# Mutating a nanobody against an EthD domain-containing protein

The target was a bacterial EthD domain-containing protein: MVKLIFCLRRKPGMSPQDFRDYWANHHAPLVQKHARALGIQRYVQSYTLPSSGFSRIADARGAPEAFDGVAELWFTSTSDMKERGATEEGRAAGRALLEDEARFIDLARSPLWISEEKEFL

The starting nanobody (both chains are numbered sequentially): EVQLVESGGGTVQPGGSLRLSCEVSGTTGSIASMGWDRQAPGKQRELVATIFSGGSAVYADSVKGRFAISRDKDKNTVYLEMNNLKPEDTAVYYCDVRERDSSGRVSEESWGQGTQVTVSS

Predicted complex (target, then binder):
């Protein structure tokens, strides 16, 4: 199993609530629609909570500005991701997801990468 | 019961303009979003534009820069200004609304009956 981590910043002028509403109610169904074609095994959205009450944890570490949310997507392997992404259906699915992301995500400020996991609890 | 009444459809030449409006009544919660979808014959219904309670708007790539969505907060009315219309914009346009209940849960979309927009020479 490998995991894609996508740390999201909302587009300028979009409120945190509007961002979460679009992401959960408009974008998530599109991910579900294309999950089989792209080999997505699990999809989780993590919504950043309001910073009140939690800012001390970040401040104690000198942490930079939090993201508005994090998407996590699990795949069987990087080889399966590449194979499925290279199919006609996979390319079309990838384009559809990217186009939708550009509608509500500030892509240039939203890093993503592939990871492997080691569980300690 | 939520009711949505669309108006403003019609036939225009390429390059023309139309303004759609939709009045929403019978809501039991607050409005989370209002918007417009469209469906051309033989095609799937697609997003055109959505405006959220925070004032953010999201557009399909195909209409960005040509269409403008807006809302009259006092009347629960949503508008779609459509400019530089193309034959590809020919479709039935459906108004939609999502409500937010007292627990913060956002409803599924409620739809109007639709209004025909035809772009032809």
């Amino acid at each position: 199993m490998v995991k894609l981590i996508f740390c999201l910043r909302r587009k300028p002028g979009m409120s945190p609530q509007d961002f979460r509403d679009y992401w959960a109610n408009h974008h998530a169904p599109l991910v579900q629609k294309h999950a089989r074609a792209l080999g997505i095994q699990r999809y989780v959205q993590s919504y950043t909570l309001p910073s009140s009450g939690f800012s001390r944890i970040a401040d104690a570490r000198g942490a930079p500005e939090a993201f508005d949310g994090v998407a996590e997507l699990w795949f069987t392997s990087t080889s399966d991701m590449k194979e499925r992404g290279a199919t006609e259906e996979g390319r079309a699915a990838g384009r559809a997801l990217l186009e939708d992301e550009a509608r509500f995500i500030d892509l240039a400020r939203s890093p993503l990468w592939i990871s492997e996991e080691k569980e300690f609890l | 019961e939520v009711q949505l009444v669309e108006s403003g459809g019609g036939t225009v030449q390429p390059g023309g303009s139309l303004r759609l409006s939709c009045e929403v009544s019978g809501t039991t919660g607050s409005i989370a979003s209002m918007g417009w979808d469209r469906q051309a014959p033989g095609k799937q219904r697609e997003l055109v534009a959505t405006i959220f309670s925070g004032g953010s708007a999201v557009y399909a790539d195909s209409v960005k820069g040509r269409f403008a969505i807006s809302r009259d907060k006092d009347k629960n009315t949503v508008y779609l200004e459509m400019n530089n219309l193309k034959p590809e914009d020919t479709a039935v346009y459906y108004c939609d609304v999502r409500e937010r209940d007292s627990s913060g849960r956002v409803s599924e979309e409620s739809w109007g009956q639709g209004t025909q927009v035809t772009v032809s020479s």

Every structure and every change in binding described here came from computation, not experiment.

## Gly54→Asn

The first candidate, Gly54→Asn in CDR2, was predicted to diminish binding sharply. Gly54 had hydrogen-bonded through its backbone to the target's Asp18, and the mutant could not be placed reliably on the target. Glycine allows tight turns and close approaches, so a side chain here may have disturbed that bond.

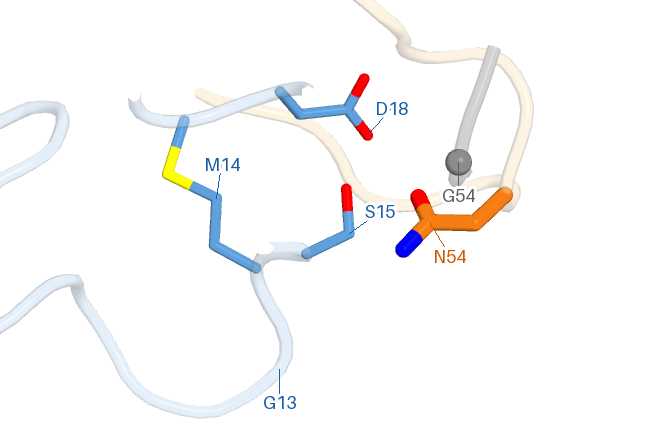
Gly54→Asn beside the target's Ser15 and Asp18, with the old side chain gray, the new one orange and target residues blue. In every panel, a dashed line is a polar contact in that particular model; the text goes by what most predictions agree on, which may be fewer bonds.

## Ser53→Gly/Gly54→Leu/Ser56→Ile

Together, these CDR2 mutations were predicted to diminish binding greatly. Ser53 had only grazed the target's Asp18, but Ser56 had bonded to it through both backbone and side chain while resting against the target's Met14. Isoleucine lacks serine's hydroxyl, and leucine added bulk at 54. No dependable pose emerged to tell these effects apart.

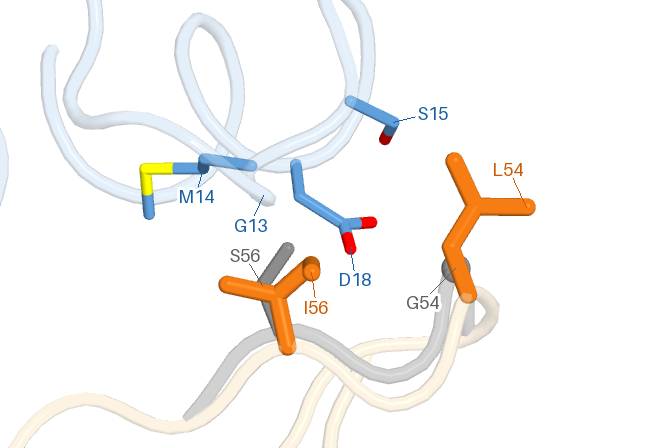
Ser56→Ile and Gly54→Leu, overlaid on the earlier pose near the target's Met14 and Asp18.

## Phe52→Tyr/Ser56→Arg/Val106→His

This candidate was also predicted to diminish binding severely. Phe52 in CDR2 had lain against the target's Asp18, Asp21, Tyr22 and His26, while Val106 in CDR3 brushed its Asp21 and Asn25. Arginine might complement Asp18 in charge, but is probably too long to reproduce the close bonds of Ser56. The complex was too uncertain to single out a cause.

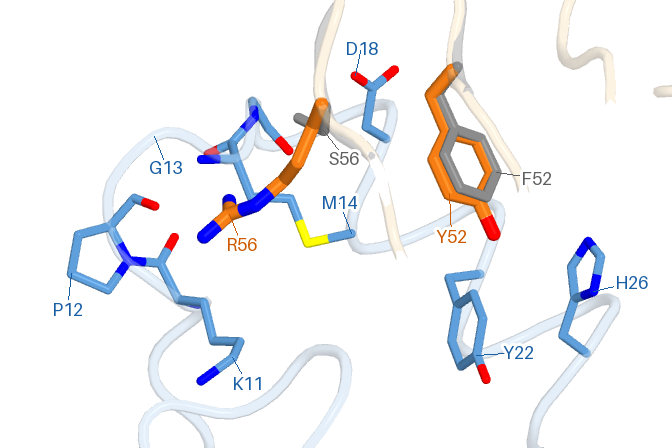
Ser56→Arg and Phe52→Tyr, superposed on the earlier pose by the target's Met14, Asp18, Tyr22 and His26.

## Phe52→His/Gly55→Glu/Arg100→Tyr

This combination was predicted to diminish binding, and its placement was unresolved. It removed the salt bridge from Arg100 in CDR3 to the target's Asp21, made position 52 more polar, and put an acid where Gly55 had skimmed the target's Asp18. Any of these could be costly on an acidic surface.

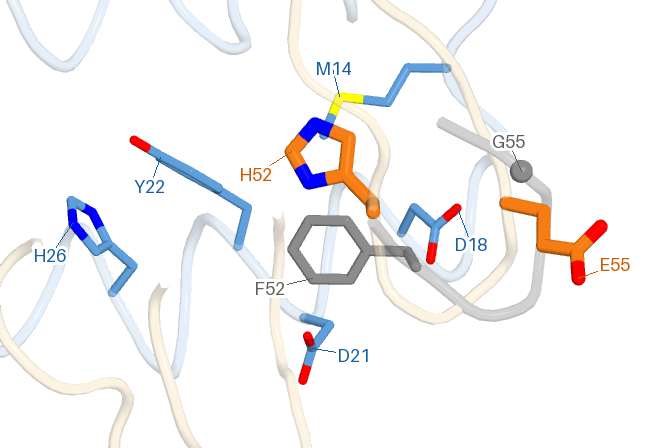
Phe52→His and Gly55→Glu with the target's Asp18, Asp21, Tyr22 and His26.

## Ser53→Val/Gly54→Tyr/Tyr59→His

These CDR2 mutations were predicted to diminish binding as well. Ser53 and Tyr59 had made only glancing contact with the target's Asp18 and Arg103, respectively. No trustworthy pose was found, though a ring replacing Gly54 is a plausible cause, given the earlier result with asparagine alone.

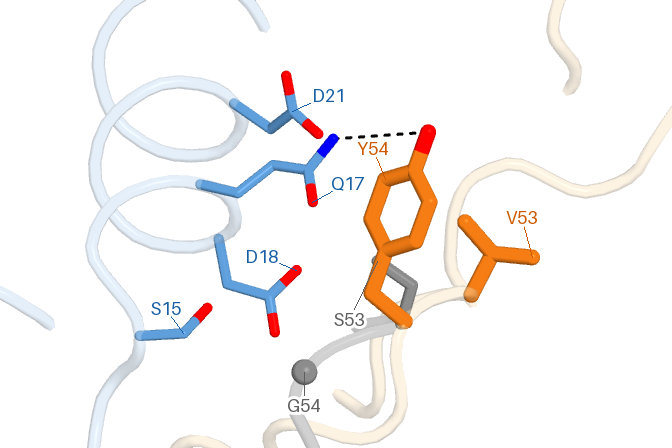
Gly54→Tyr and Ser53→Val near the target's Ser15, Gln17, Asp18 and Asp21.

## Thr50→Gln/Gly55→His/Ser56→Asp

With these CDR2 mutations, the candidate was predicted to diminish binding markedly. Thr50 had sat at the fringe of the target's His26, and both it and Gly55 grew larger. Asp56 replaced a hydrogen-bond donor to the target's Asp18 with a like charge. Repulsion seems likely, but the binding geometry remained undefined.

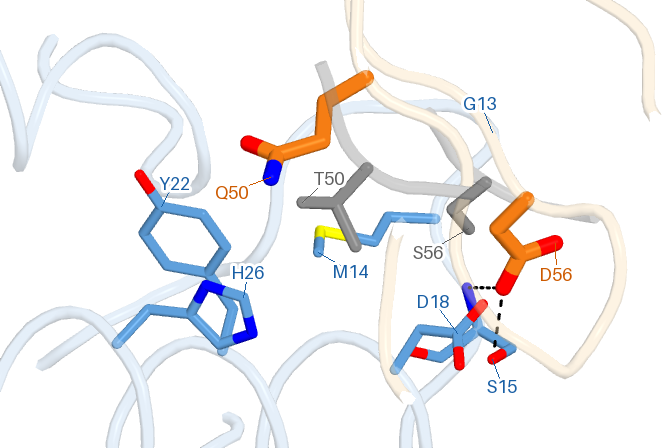
Ser56→Asp and Thr50→Gln with the target's Met14, Asp18, Tyr22 and His26.

## Phe52→Lys

On its own, Phe52→Lys was predicted to diminish binding steeply. The ring's contacts with the target helix gave way to no convincing arrangement. Despite the target's nearby Asp18 and Asp21, this position probably needs a nonpolar surface against its Tyr22 more than a positive charge.

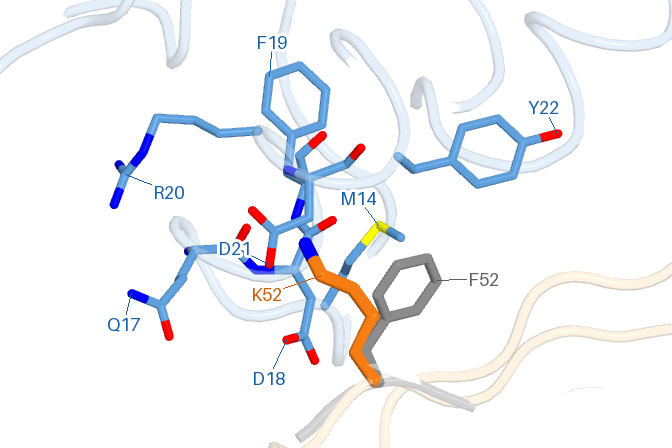
Phe52→Lys, laid onto the earlier pose beside the target's Asp18, Asp21 and Tyr22.

## Phe52→Leu

Phe52→Leu was predicted to boost binding greatly, and this candidate replaced the starting sequence as the best design so far. Leucine kept the contacts with the target's Asp18 and Tyr22, while those with Asp21 and His26 dropped away. Lost contacts do not explain a gain, but a smaller side chain that is still hydrophobic may have let CDR2 settle more comfortably against the helix.

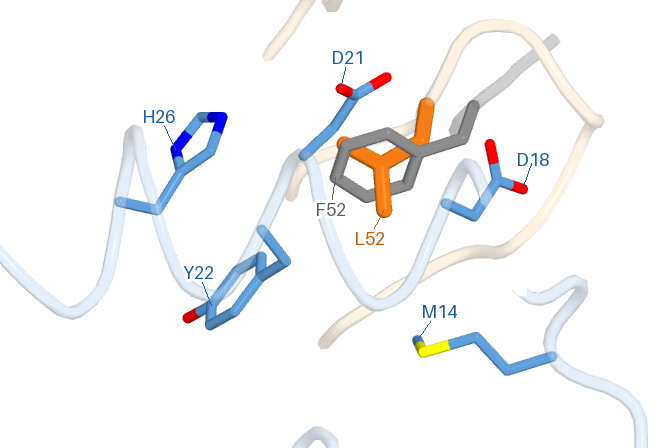
Phe52→Leu among the target's Asp18, Asp21, Tyr22 and His26.

## Gly55→Val/Ser56→Asp

Added to the Leu52 design, this pair was predicted to diminish binding heavily. In that design the Gly55 backbone also hydrogen-bonded to the target's Asp18, alongside Ser56. Branched valine could have strained the turn, and aspartate could have repelled Asp18. With no settled pose, neither could be blamed alone.

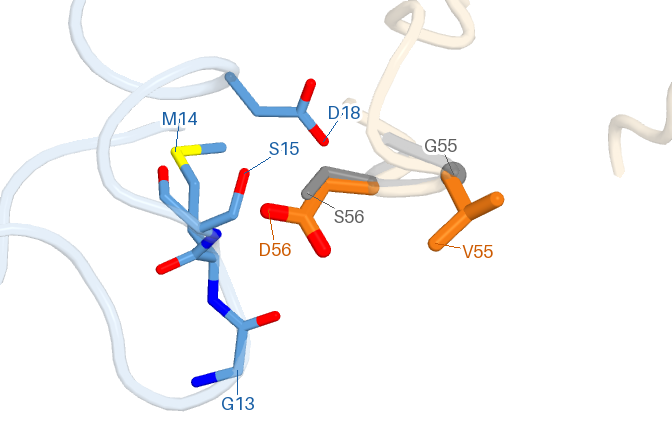
Ser56→Asp and Gly55→Val, overlaid on the earlier pose near the target's Met14 and Asp18.

## Arg98→His/Glu109→Arg

These CDR3 mutations were predicted to boost binding, and both joined Leu52 in the best design so far. Arg98 had leaned on the target's Asn25 and hydrogen-bonded to its backbone, and histidine kept only the packing. Glu109 had made no lasting contact, whereas arginine just reached the target's His26. These contacts do not account for the gain, and neither mutation was tested alone.

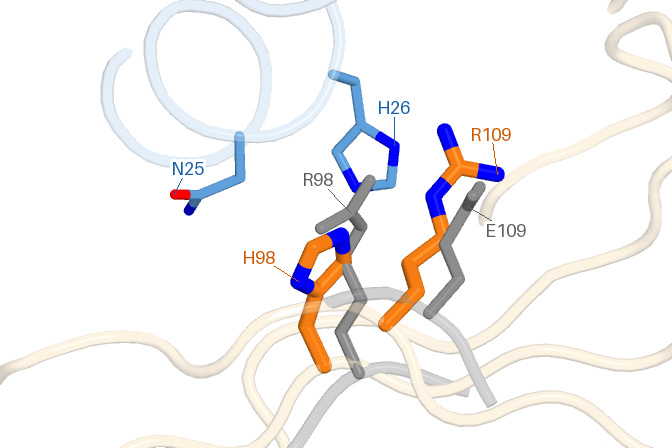
Arg98→His and Glu109→Arg beside the target's Asn25 and His26.

## Leu52→Val/Ser56→Ile

Against the new best design so far, this pair was predicted to diminish binding drastically. Leu52 now touched the target's Asp21 as well as Asp18 and Tyr22, and valine may have been too short to span them. Ile56 again removed the hydroxyl that bonded to Asp18. The model gave no firm placement.

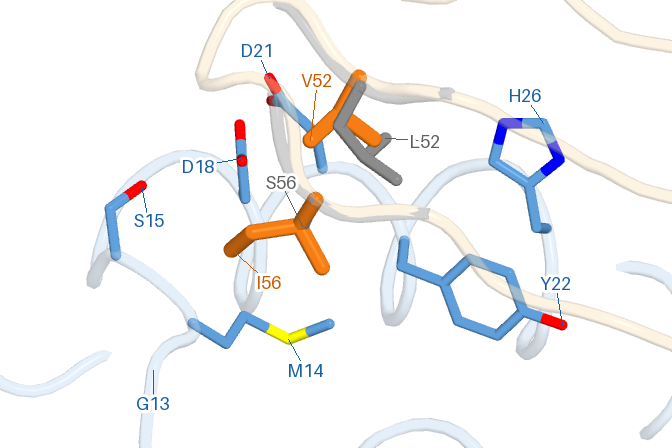
Ser56→Ile and Leu52→Val, superposed on the earlier pose by the target's Met14, Asp18, Asp21 and Tyr22.

## Gly54→Asn/Val58→Phe

This CDR2 candidate was predicted to diminish binding strongly, with no credible pose. Val58 had nestled against the target's Tyr22 and Arg103, where a ring might be too large. However, Asn54 alone had been very costly in the starting design, so the result said little about position 58.

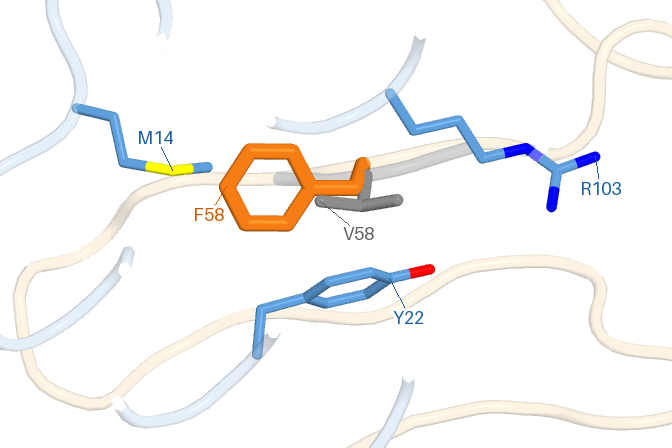
Val58→Phe, laid onto the earlier pose near the target's Met14, Tyr22 and Arg103.

## Leu52→Lys/His98→Ser

Combining these was predicted to diminish binding substantially. Lysine again put a charge where a hydrophobic side chain had met the target's Tyr22, and serine offered less surface than His98 to the target's Asn25. The complex was poorly defined, and the earlier result for Lys52 suggests it could have been enough by itself.

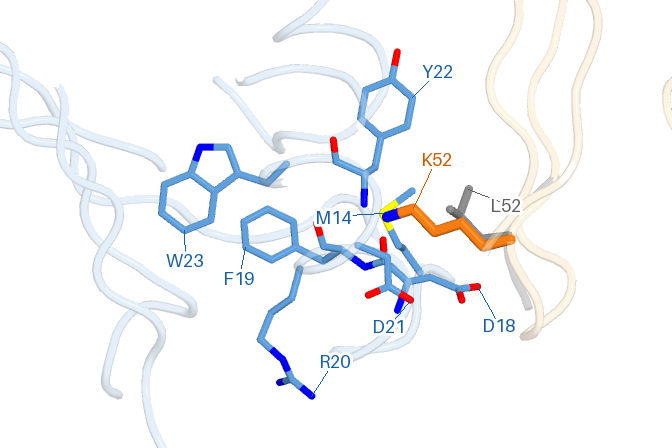
Leu52→Lys, overlaid on the earlier pose beside the target's Asp18, Asp21 and Tyr22.

## Ser33→Lys

This single CDR1 mutation was predicted to diminish binding sharply. Ser33 had hydrogen-bonded to the target's His26, and the lysine candidate found no reliable position. A long, charged side chain probably could neither fit the space nor reproduce that short-range bond.

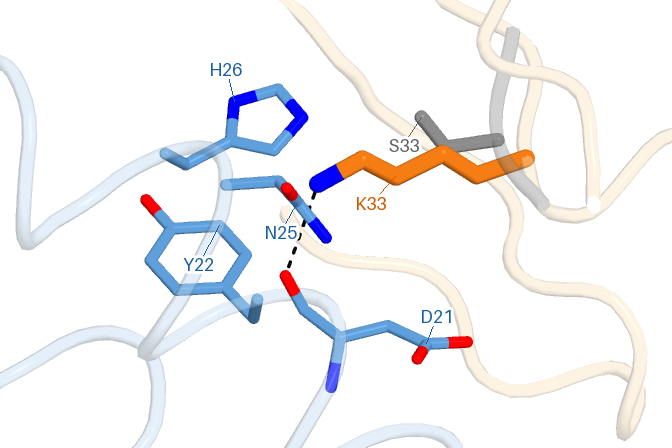
Ser33→Lys with the target's Asp21, Tyr22, Asn25 and His26.

## Ser33→Ala/Tyr59→Glu/His98→Trp

This candidate, altered in all three CDRs, was predicted to diminish binding severely. Alanine removed the hydroxyl that had bonded to the target's His26. Tyr59 by now made a backbone hydrogen bond to the target's Arg103, and His98 rested on its Asn25. The pose was too uncertain to show what their replacements did.

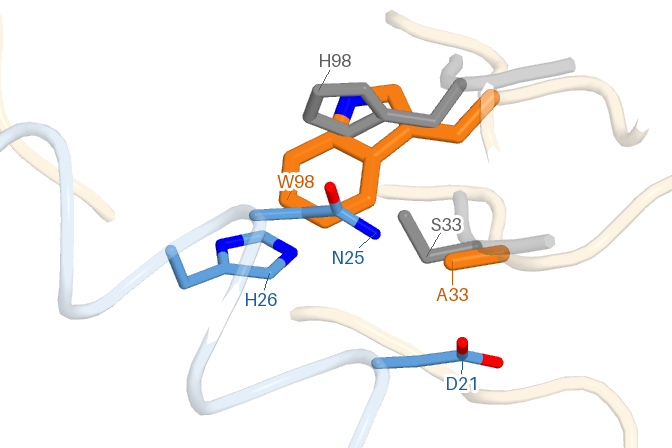
His98→Trp and Ser33→Ala near the target's Asp21, Asn25 and His26.

## Leu52→Trp/Ser53→Tyr/Gly55→Ser

These CDR2 mutations were predicted to diminish binding greatly. All added bulk: Leu52 had fitted against the target's Asp18, Asp21 and Tyr22, Ser53 had skirted its Gln17 and both aspartates, and the Gly55 backbone had bonded to Asp18. Crowding is a reasonable guess, though no clear pose supported it.

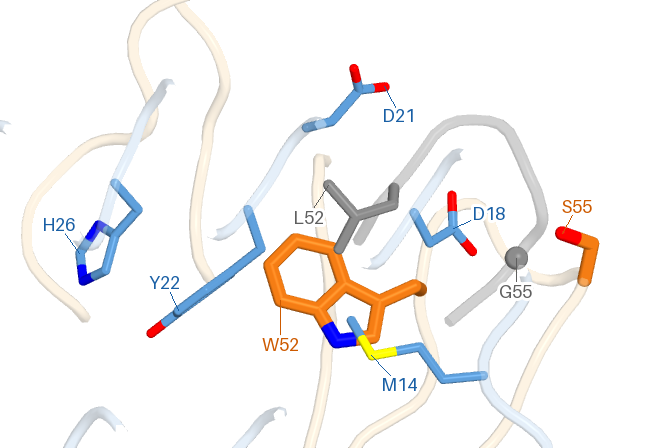
Leu52→Trp and Gly55→Ser with the target's Asp18, Asp21, Tyr22 and His26.

## Ala57→Ile/Tyr59→Glu/His98→Trp

This set was predicted to boost binding, and all three mutations were kept. The broader ring of Trp98 covered the target's His26 as well as Asn25. Glu59 lost the backbone bond to the target's Arg103 and only grazed it, while position 57 in CDR2 had no persistent contact before or after.

Elsewhere, the binder's Ala32 and Thr50 gained contact with the target's Asp21 and Tyr22, respectively, and its Asp61 no longer lay near the like charge of the target's Glu99. The binder's Leu47 came away from the target's Arg103, and its Val106 from Asn25.

No single mutation can take the credit. Glu59 and Trp98 had also appeared with Ser33→Ala, which points to the missing serine hydroxyl as that candidate's problem, although it also lacked Ile57.

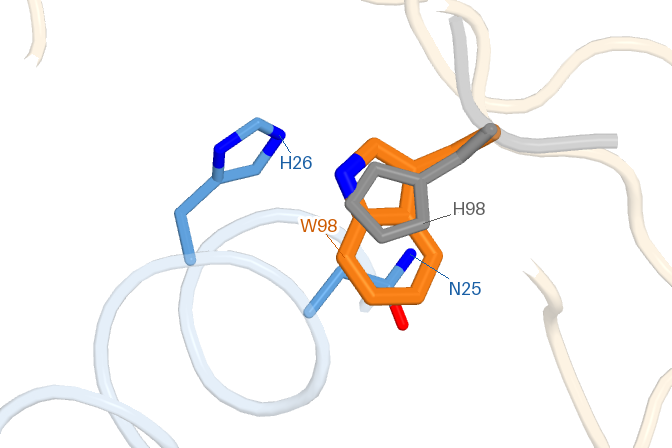
His98→Trp beside the target's Asn25 and His26.

## The resulting design

The best design overall carried Phe52→Leu/Ala57→Ile/Tyr59→Glu/Arg98→Trp/Glu109→Arg. Its interface was modelled with confidence, and the mutations together were predicted to boost binding greatly over the start.

Its sequence was: EVQLVESGGGTVQPGGSLRLSCEVSGTTGSIASMGWDRQAPGKQRELVATILSGGSIVEADSVKGRFAISRDKDKNTVYLEMNNLKPEDTAVYYCDVWERDSSGRVSERSWGQGTQVTVSS

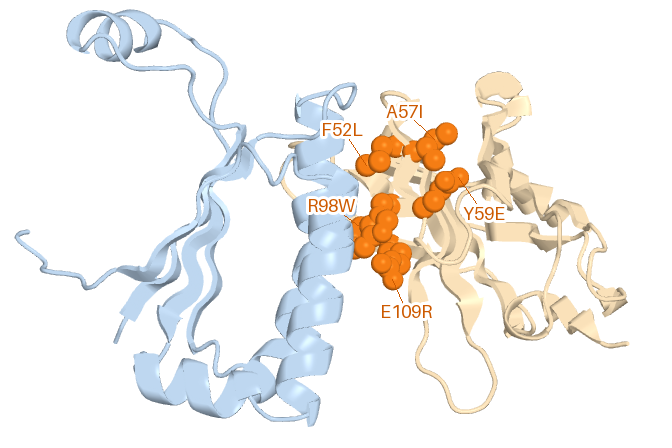
The whole final complex, with the target pale blue, the binder pale orange and side chains that differ from the start as orange spheres.

## What this target wants from a binder

The predictions favored a close fit along the target's helical surface from Gln17 to His26. The target's Asp18 was the polar anchor, held by the binder's Gly54 and Gly55 backbones and by Ser56, which also met the target's Met14. They favored keeping both glycines and this small hydroxyl side chain, although only position 54 was tested alone.

At binder position 52 they favored a medium-sized hydrophobic residue, with leucine well ahead of phenylalanine and lysine well behind. The binder's Leu47, Thr50 and Val58 joined it around the target's Tyr22, with Val58 also reaching Arg103.

The target's His26 took a hydrogen bond from the binder's Ser33 and, with Asn25, accommodated a broad ring at binder position 98. The binder's Arg100 formed a salt bridge with the target's Asp21, and its framework Gln44 bonded to the target's Lys33. Both persisted from the start, though neither was tested separately.

The predictions argued against side chains at 54 and lysine at 33 or 52. Less directly, they argued against losing the hydroxyl at 33 or 56, and against bulk or negative charge in the CDR2 turn facing the target's Asp18.